# Minibinder variants against a Pseudocercospora VOC domain-containing protein

The target is a VOC domain-containing protein from Pseudocercospora.

Target sequence: MAHPTSITGIHHLKLPVADIETTKAFYCDILGFDHITQFDHIDRNDSLFAIILEKKLPSGSPLLVELRLNLEQAKRQHHWDPIVWSVPLKKDLDQWIEWFEGHGVQCSRVLIGVRGWVLSALDPDEKFVRIYCEESHEWTKDTDQDDFWLGT

Starting binder: SRRRRRFLRLLVRALRSLQRMRRAASSSSSSSDAEDRAEALEIFERYVMRLAKRYLERNGVDADGSTEEVLRRARRLLSSSSGFSFSFV

Predicted complex (target, then binder):
């Protein structure tokens, strides 16, 4: 029996955080997301435990990210890069590095991956924000082995 | 400028969140996730420290020192700005 075929895509991404307000400010003010307050997640004690952020992609499709209070999972994703964001050009990475540095965000230089270029930055939980450009180079084993790249 | 206001908003929110997290940690009883909470607070303090140091450097203020010295200087500098009002407990 073949598997069901009804999956149509990613409905939303989900990130654990230690503090919603701080990571909301990071995603909205630095990464350009918008908070959709209509979808705030409130528990039965009227406590906010998650929010939904939206970024409109050039394709017109919305990208949704849930920020969810979860101390244990935020700790477990320390120095992990669960999402790799995309930009069109290698020079866009230079612009992002300048932007991050201008806002006190710790980030790498442009790093050489196996077929392209990437950067890594730290969010408020020290989870990696990894950005990869669509430009590519020929496959190589000669990648950067910077501690920042390796997550250490 | 818009860049400056954006950064200040980020810093102020981070400082307020740190204050809130510290108060919650100081009032907590024993818990199975106490280690996780303490570690999360330590990580968050590093984030706030990076923002505070950047703020001090941009304004020609000494950014070297202990966590509490740096945070105290950042809060003092923010309080001297006509555009900001906040309290720390």
């Amino acid at each position: 029996m073949a598997h069901p075929t009804s999956i149509t895509g990613i409905h939303h991404l989900k990130l654990p955080v230690a503090d919603i307000e701080t990571t909301k400010a990071f995603y909205c003010d630095i990464l350009g997301f918008d908070h959709i307050t209509q979808f705030d997640h409130i528990d039965r004690n009227d406590s906010l435990f998650a929010i939904i952020l939206e970024k409109k992609l050039p394709s017109g499709s919305p990208l949704l990210v849930e920020l969810r209070l979860n101390l244990e999972q935020a700790k477990r994703q320390h120095h992990w890069d669960p999402i790799v964001w995309s930009v069109p050009l290698k020079k866009d990475l230079d612009q992002w590095i300048e932007w991050f540095e201008g806002h006190g965000v710790q980030c790498s230089r442009v790093l050489i991956g196996v077929r392209g270029w990437v950067l890594s930055a730290l969010d408020p939980d020290e989870k990696f924000v990894r950005i990869y450009c669509e430009e590519s180079h020929e496959w190589t084993k000669d990648t950067d082995q910077d501690d920042f790249w390796l997550g250490t | 400028s818009r860049r400056r206001r954006r950064f200040l908003r980020l810093l102020v929110r981070a400082l307020r969140s740190l204050q809130r997290m510290r108060r919650a940690a100081s009032s907590s009883s024993s818990s199975s996730d106490a280690e996780d909470r303490a570690e999360a607070l330590e990580i968050f303090e590093r984030y706030v420290m990076r923002l505070a140091k950047r703020y001090l450097e941009r304004n020609g203020v000494d950014a070297d020192g202990s966590t509490e010295e740096v945070l105290r200087r950042a809060r003092r500098l923010l309080s001297s700005s006509s555009g900001f009002s906040f309290s720390f407990v």

Each effect reported here rests on how a structure prediction model rates the interface, so structures and outcomes alike are computed, not measured.

## 1. Y47D and R58E

With Y47D and R58E, the binder comes out far behind the starting design in the prediction. On its second helix, Y47 originally rests against target T22 and P124, while R58 hydrogen-bonds to the backbone of target G102. The variant cannot be placed reliably, so its contacts are unknown. Losing the ring or adding negative charge near an acidic surface could each be responsible. The starting design remains the incumbent.

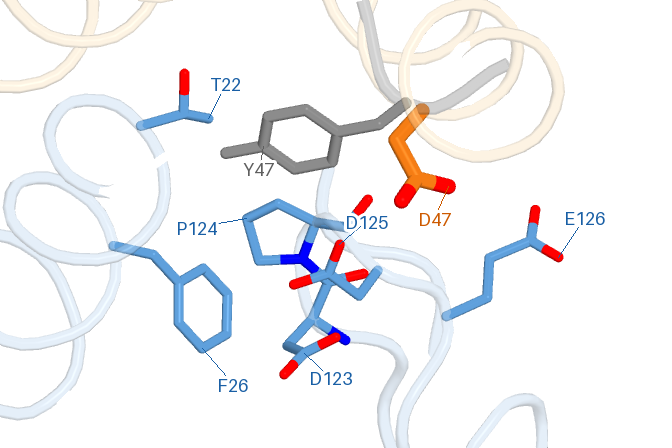
Y47D laid onto the earlier pose, with the old side chain gray, the new one orange and target residues, including T22 and P124, blue. Here and below, any dashes link polar atoms that lie close in one sampled model; some don't hold up in repeat predictions, and the text doesn't count them.

## 2. F7L

F7L comes out ahead in the prediction and becomes the incumbent. Leucine at this first-helix position touches target H103, as phenylalanine does. Binder R6 gains a hydrogen bond to H103, while binder R3 and L51 lose their packing with target W99 and G104, respectively. The smaller side chain may let the helix settle differently around H103.

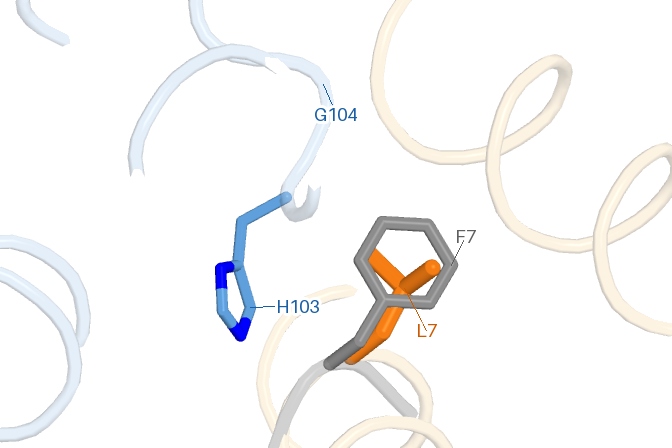
F7L beside target H103 and G104.

## 3. S31G and D36L

The prediction puts S31G with D36L ahead, and both are carried forward. Binder position 31 lies in a loop and makes no lasting target contact in either form. On the second helix, D36 trades its salt bridge with target K75 for leucine packing against L71, E72 and K75. The carbon stems of those side chains plausibly suit a hydrophobic partner, though the two mutations are not tested apart.

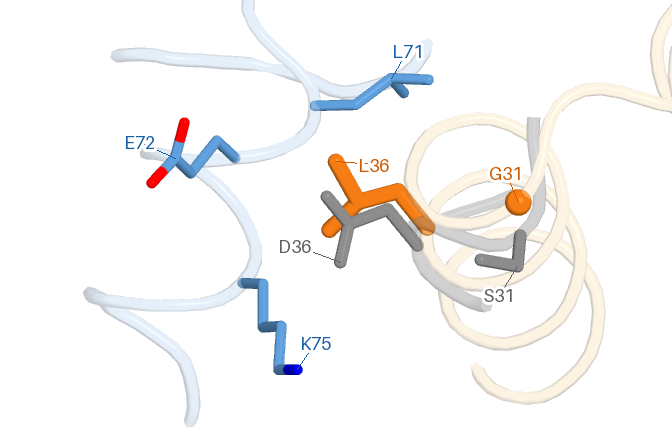
D36L and S31G, with target L71, E72 and K75.

## 4. S17H and R58N

Together, S17H and R58N fall far behind in the prediction. On the first helix, S17 hydrogen-bonds to target D19 and T22. Histidine keeps only the D19 bond and presses against that residue, while binder R20 loses its salt bridge to it. N58 no longer reaches target G102. Crowding around D19 is a possible cause, but either mutation could contribute.

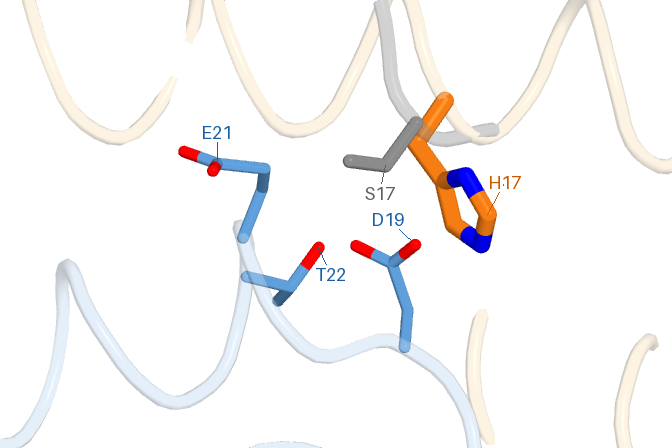
S17H near target D19, E21 and T22.

## 5. R9K and L36Y

R9K with L36Y comes out about level in the prediction, so the incumbent stays. On the first helix, lysine loses the salt bridge that R9 makes with target D29. Y36 covers the same target residues as leucine: L71, E72 and K75. Unless the effects cancel, that bridge is dispensable and position 36 has room for a ring.

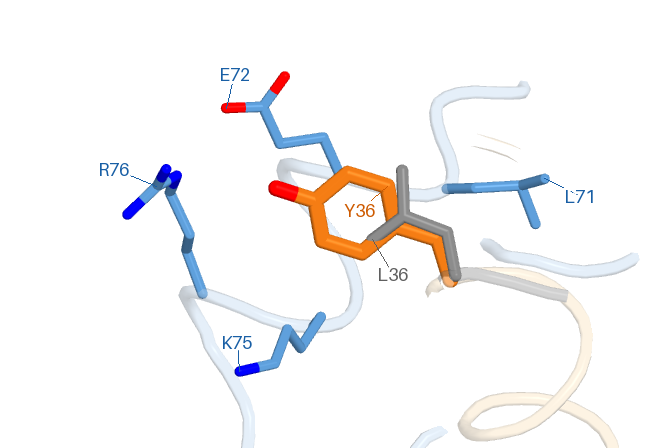
L36Y with target L71, E72, K75 and R76.

## 6. R3V and S17Y

The variant carrying R3V and S17Y lands behind in the prediction. Near the binder's N-terminus, valine keeps R3's contact with target H103 but not with G102. Y17 exchanges serine's hydrogen bonds for one to the backbone of target A18, and lies against A18 and D19. This is another setback involving a large residue at 17, again with a second mutation present.

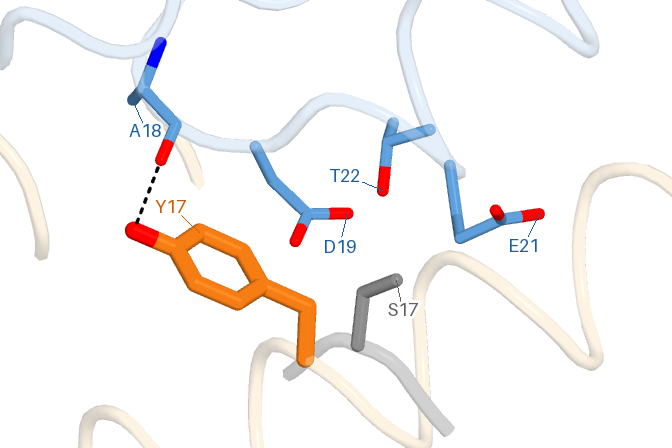
S17Y among target A18, D19, E21 and T22.

## 7. A40Y and R46E

A40Y and R46E, both on the second helix, leave the binder far behind in the prediction. A40 only grazes target A18 and L71, whereas tyrosine packs against both and hydrogen-bonds to D125. However, binder I43 loses its contact with D125, and R46E replaces a salt bridge to target E126 with neighboring negative charges. Repulsion may outweigh the added contacts, or the tyrosine may itself be disruptive.

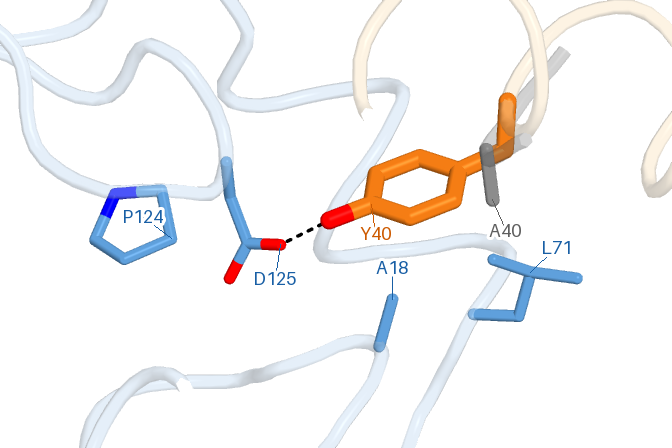
A40Y with target A18, L71, P124 and D125.

## 8. I43T

I43T is roughly even with the incumbent in the prediction and is not kept. On the second helix, isoleucine lies against target H78, D125 and E126. The smaller, more polar threonine retains D125 and E126, which suggests that the H78 contact adds little.

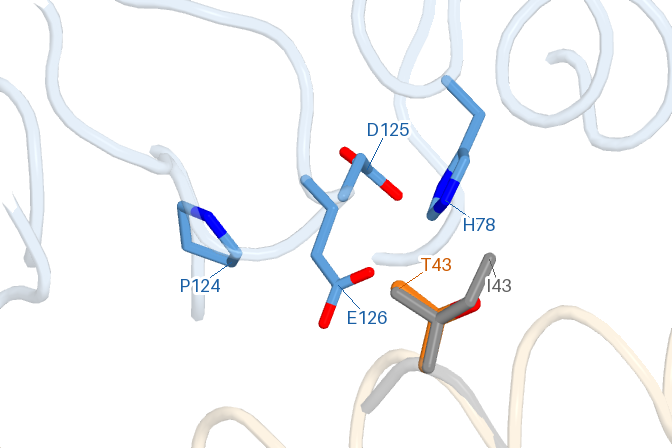
I43T beside target H78, P124, D125 and E126.

## 9. R46K, L51F and R54H

The prediction places the combination of R46K, L51F and R54H far behind. All lie on the second helix. K46 still pairs with target E126, and F51, like leucine, only brushes the target around H103 and G104. H54 stays against G104, but its hydrogen bond moves from the backbone of target E101 to that of G102. These modest changes do not explain so large a drop.

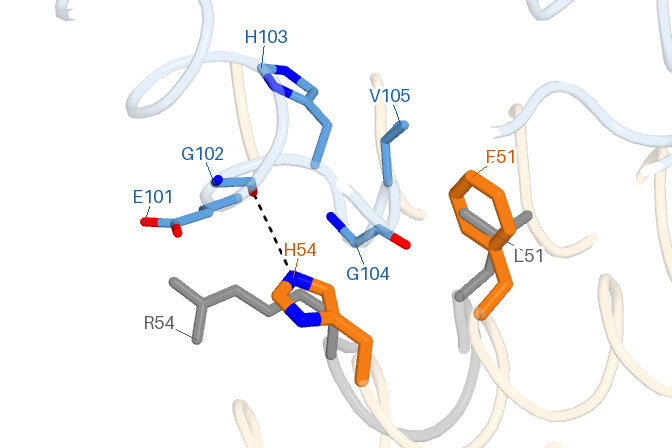
R54H and L51F along target residues E101 to V105.

## 10. E39V and R58N

E39V with R58N finishes about level in the prediction, and neither is adopted. On the second helix, valine keeps E39's packing against target K75 without the salt bridge, and N58 again loses touch with target G102. Both lost interactions appear expendable, which points toward S17H as the main liability in variant 4.

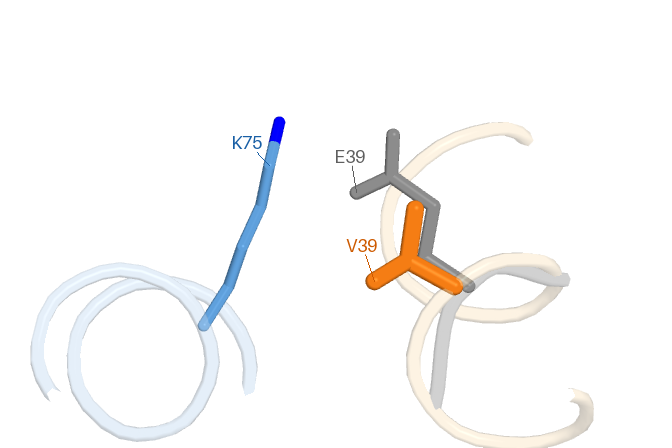
E39V next to target K75.

## 11. R46Y

On its own, R46Y comes out far behind in the prediction. Tyrosine finds no stable contact to replace arginine's salt bridge with target E126, and binder R50 loses its bridge to E126 too. This single mutation suggests that R46 supports a wider charge pairing that a neutral ring cannot maintain.

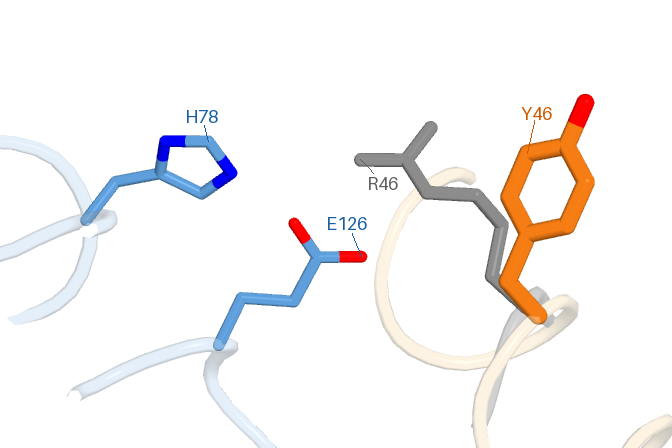
R46Y with target H78 and E126.

## 12. R46D

R46D also puts the binder far behind in the prediction. Aspartate brings a negative charge close to target E126, and the bridges from binder positions 46 and 50 both disappear. Since neutral tyrosine is also very costly, losing arginine may matter even without repulsion.

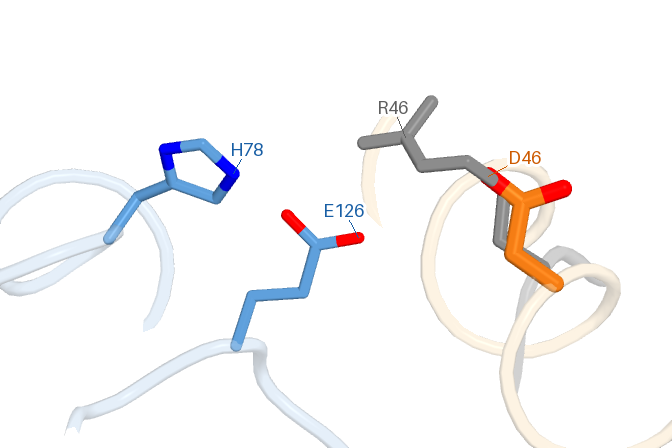
R46D near target H78 and E126.

## 13. E39T and R46K

Pairing E39T with R46K leaves the variant behind in the prediction. T39 touches target K75 but loses the salt bridge, much as valine does in variant 10, while K46 preserves the bridge to target E126. Valine's apparent tolerance casts suspicion on lysine, which may not reproduce arginine's reach and hydrogen-bonding geometry. R46K is never tested alone, however.

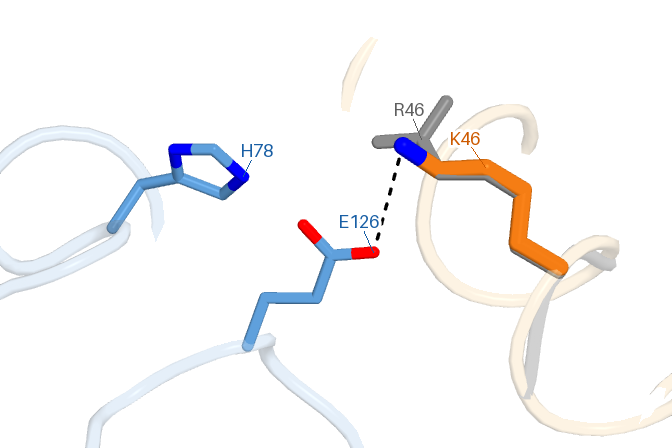
R46K beside target H78 and E126.

## 14. R13A, S17A and M21F

R13A, S17A and M21F together come out ahead in the prediction, and this first-helix variant becomes the incumbent. Position 13 only skims the target before and after. A17 gives up serine's hydrogen bonds and sits against target D19. F21 packs against target A18 and L71, whereas methionine makes only glancing contact. Elsewhere, binder R6 gains a salt bridge with target D29, and R3 a backbone hydrogen bond with target H103.

The new aromatic packing is a plausible source of the gain, though no mutation is isolated. At position 17, small size seems to matter more than hydrogen bonding.

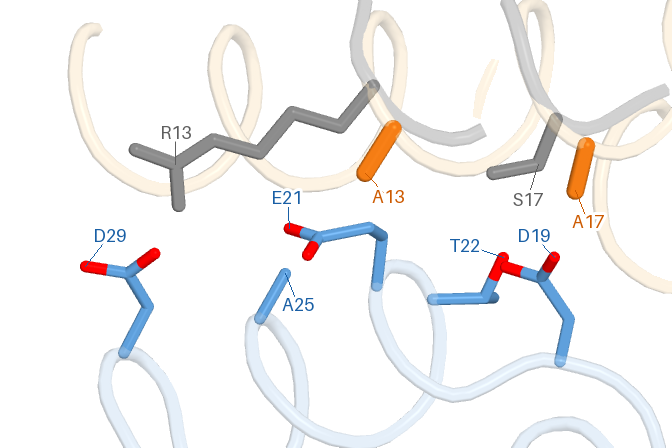
R13A and S17A with target D19, E21, T22, A25 and D29.

## 15. I43T

Made in the new incumbent, I43T again comes out about level in the prediction and is left out. Threonine loses target H78 while keeping D125 and E126, supporting the earlier inference that this position tolerates a smaller side chain.

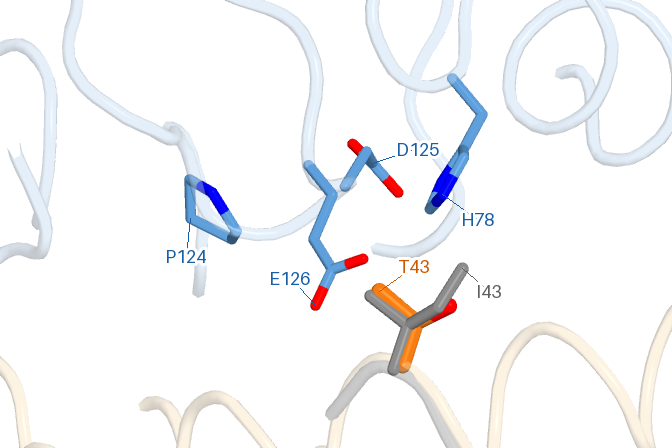
I43T among target H78, P124, D125 and E126.

## The final design and what the predictions favor

The best design is variant 14, which carries F7L, R13A, S17A, M21F, S31G and D36L. It comes out far ahead of the starting binder, with a confidently predicted interface.

Final binder: SRRRRRLLRLLVAALRALQRFRRAASSSSSGSDAELRAEALEIFERYVMRLAKRYLERNGVDADGSTEEVLRRARRLLSSSSGFSFSFV

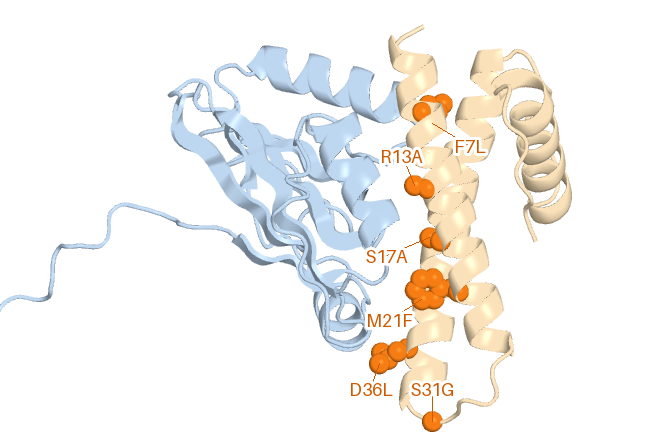
The final complex, with the target pale blue, the binder pale orange and side chains that differ from the start as orange spheres.

The predictions favor two binder helices that combine hydrophobic packing with positive charges facing the target's acidic residues. The clearest preference is for arginine at binder position 46, opposite target E126. Leucine is preferred to phenylalanine at 7, against target H103. Evidence from combined mutations supports leucine or tyrosine at 36 and phenylalanine at 21, both near target L71, along with a small residue at 17 beside target D19.

Binder R6 and R20 pair with target D29 and D19, and binder L10, F44 and Y47 supply further packing, though none is tested individually. Binder positions 9, 39, 43 and 58 appear more forgiving.

The predictions argue against acidic residues or tyrosine at 46, and possibly even lysine. With less certainty, they disfavor bulky rings at 17 and an acidic replacement for Y47.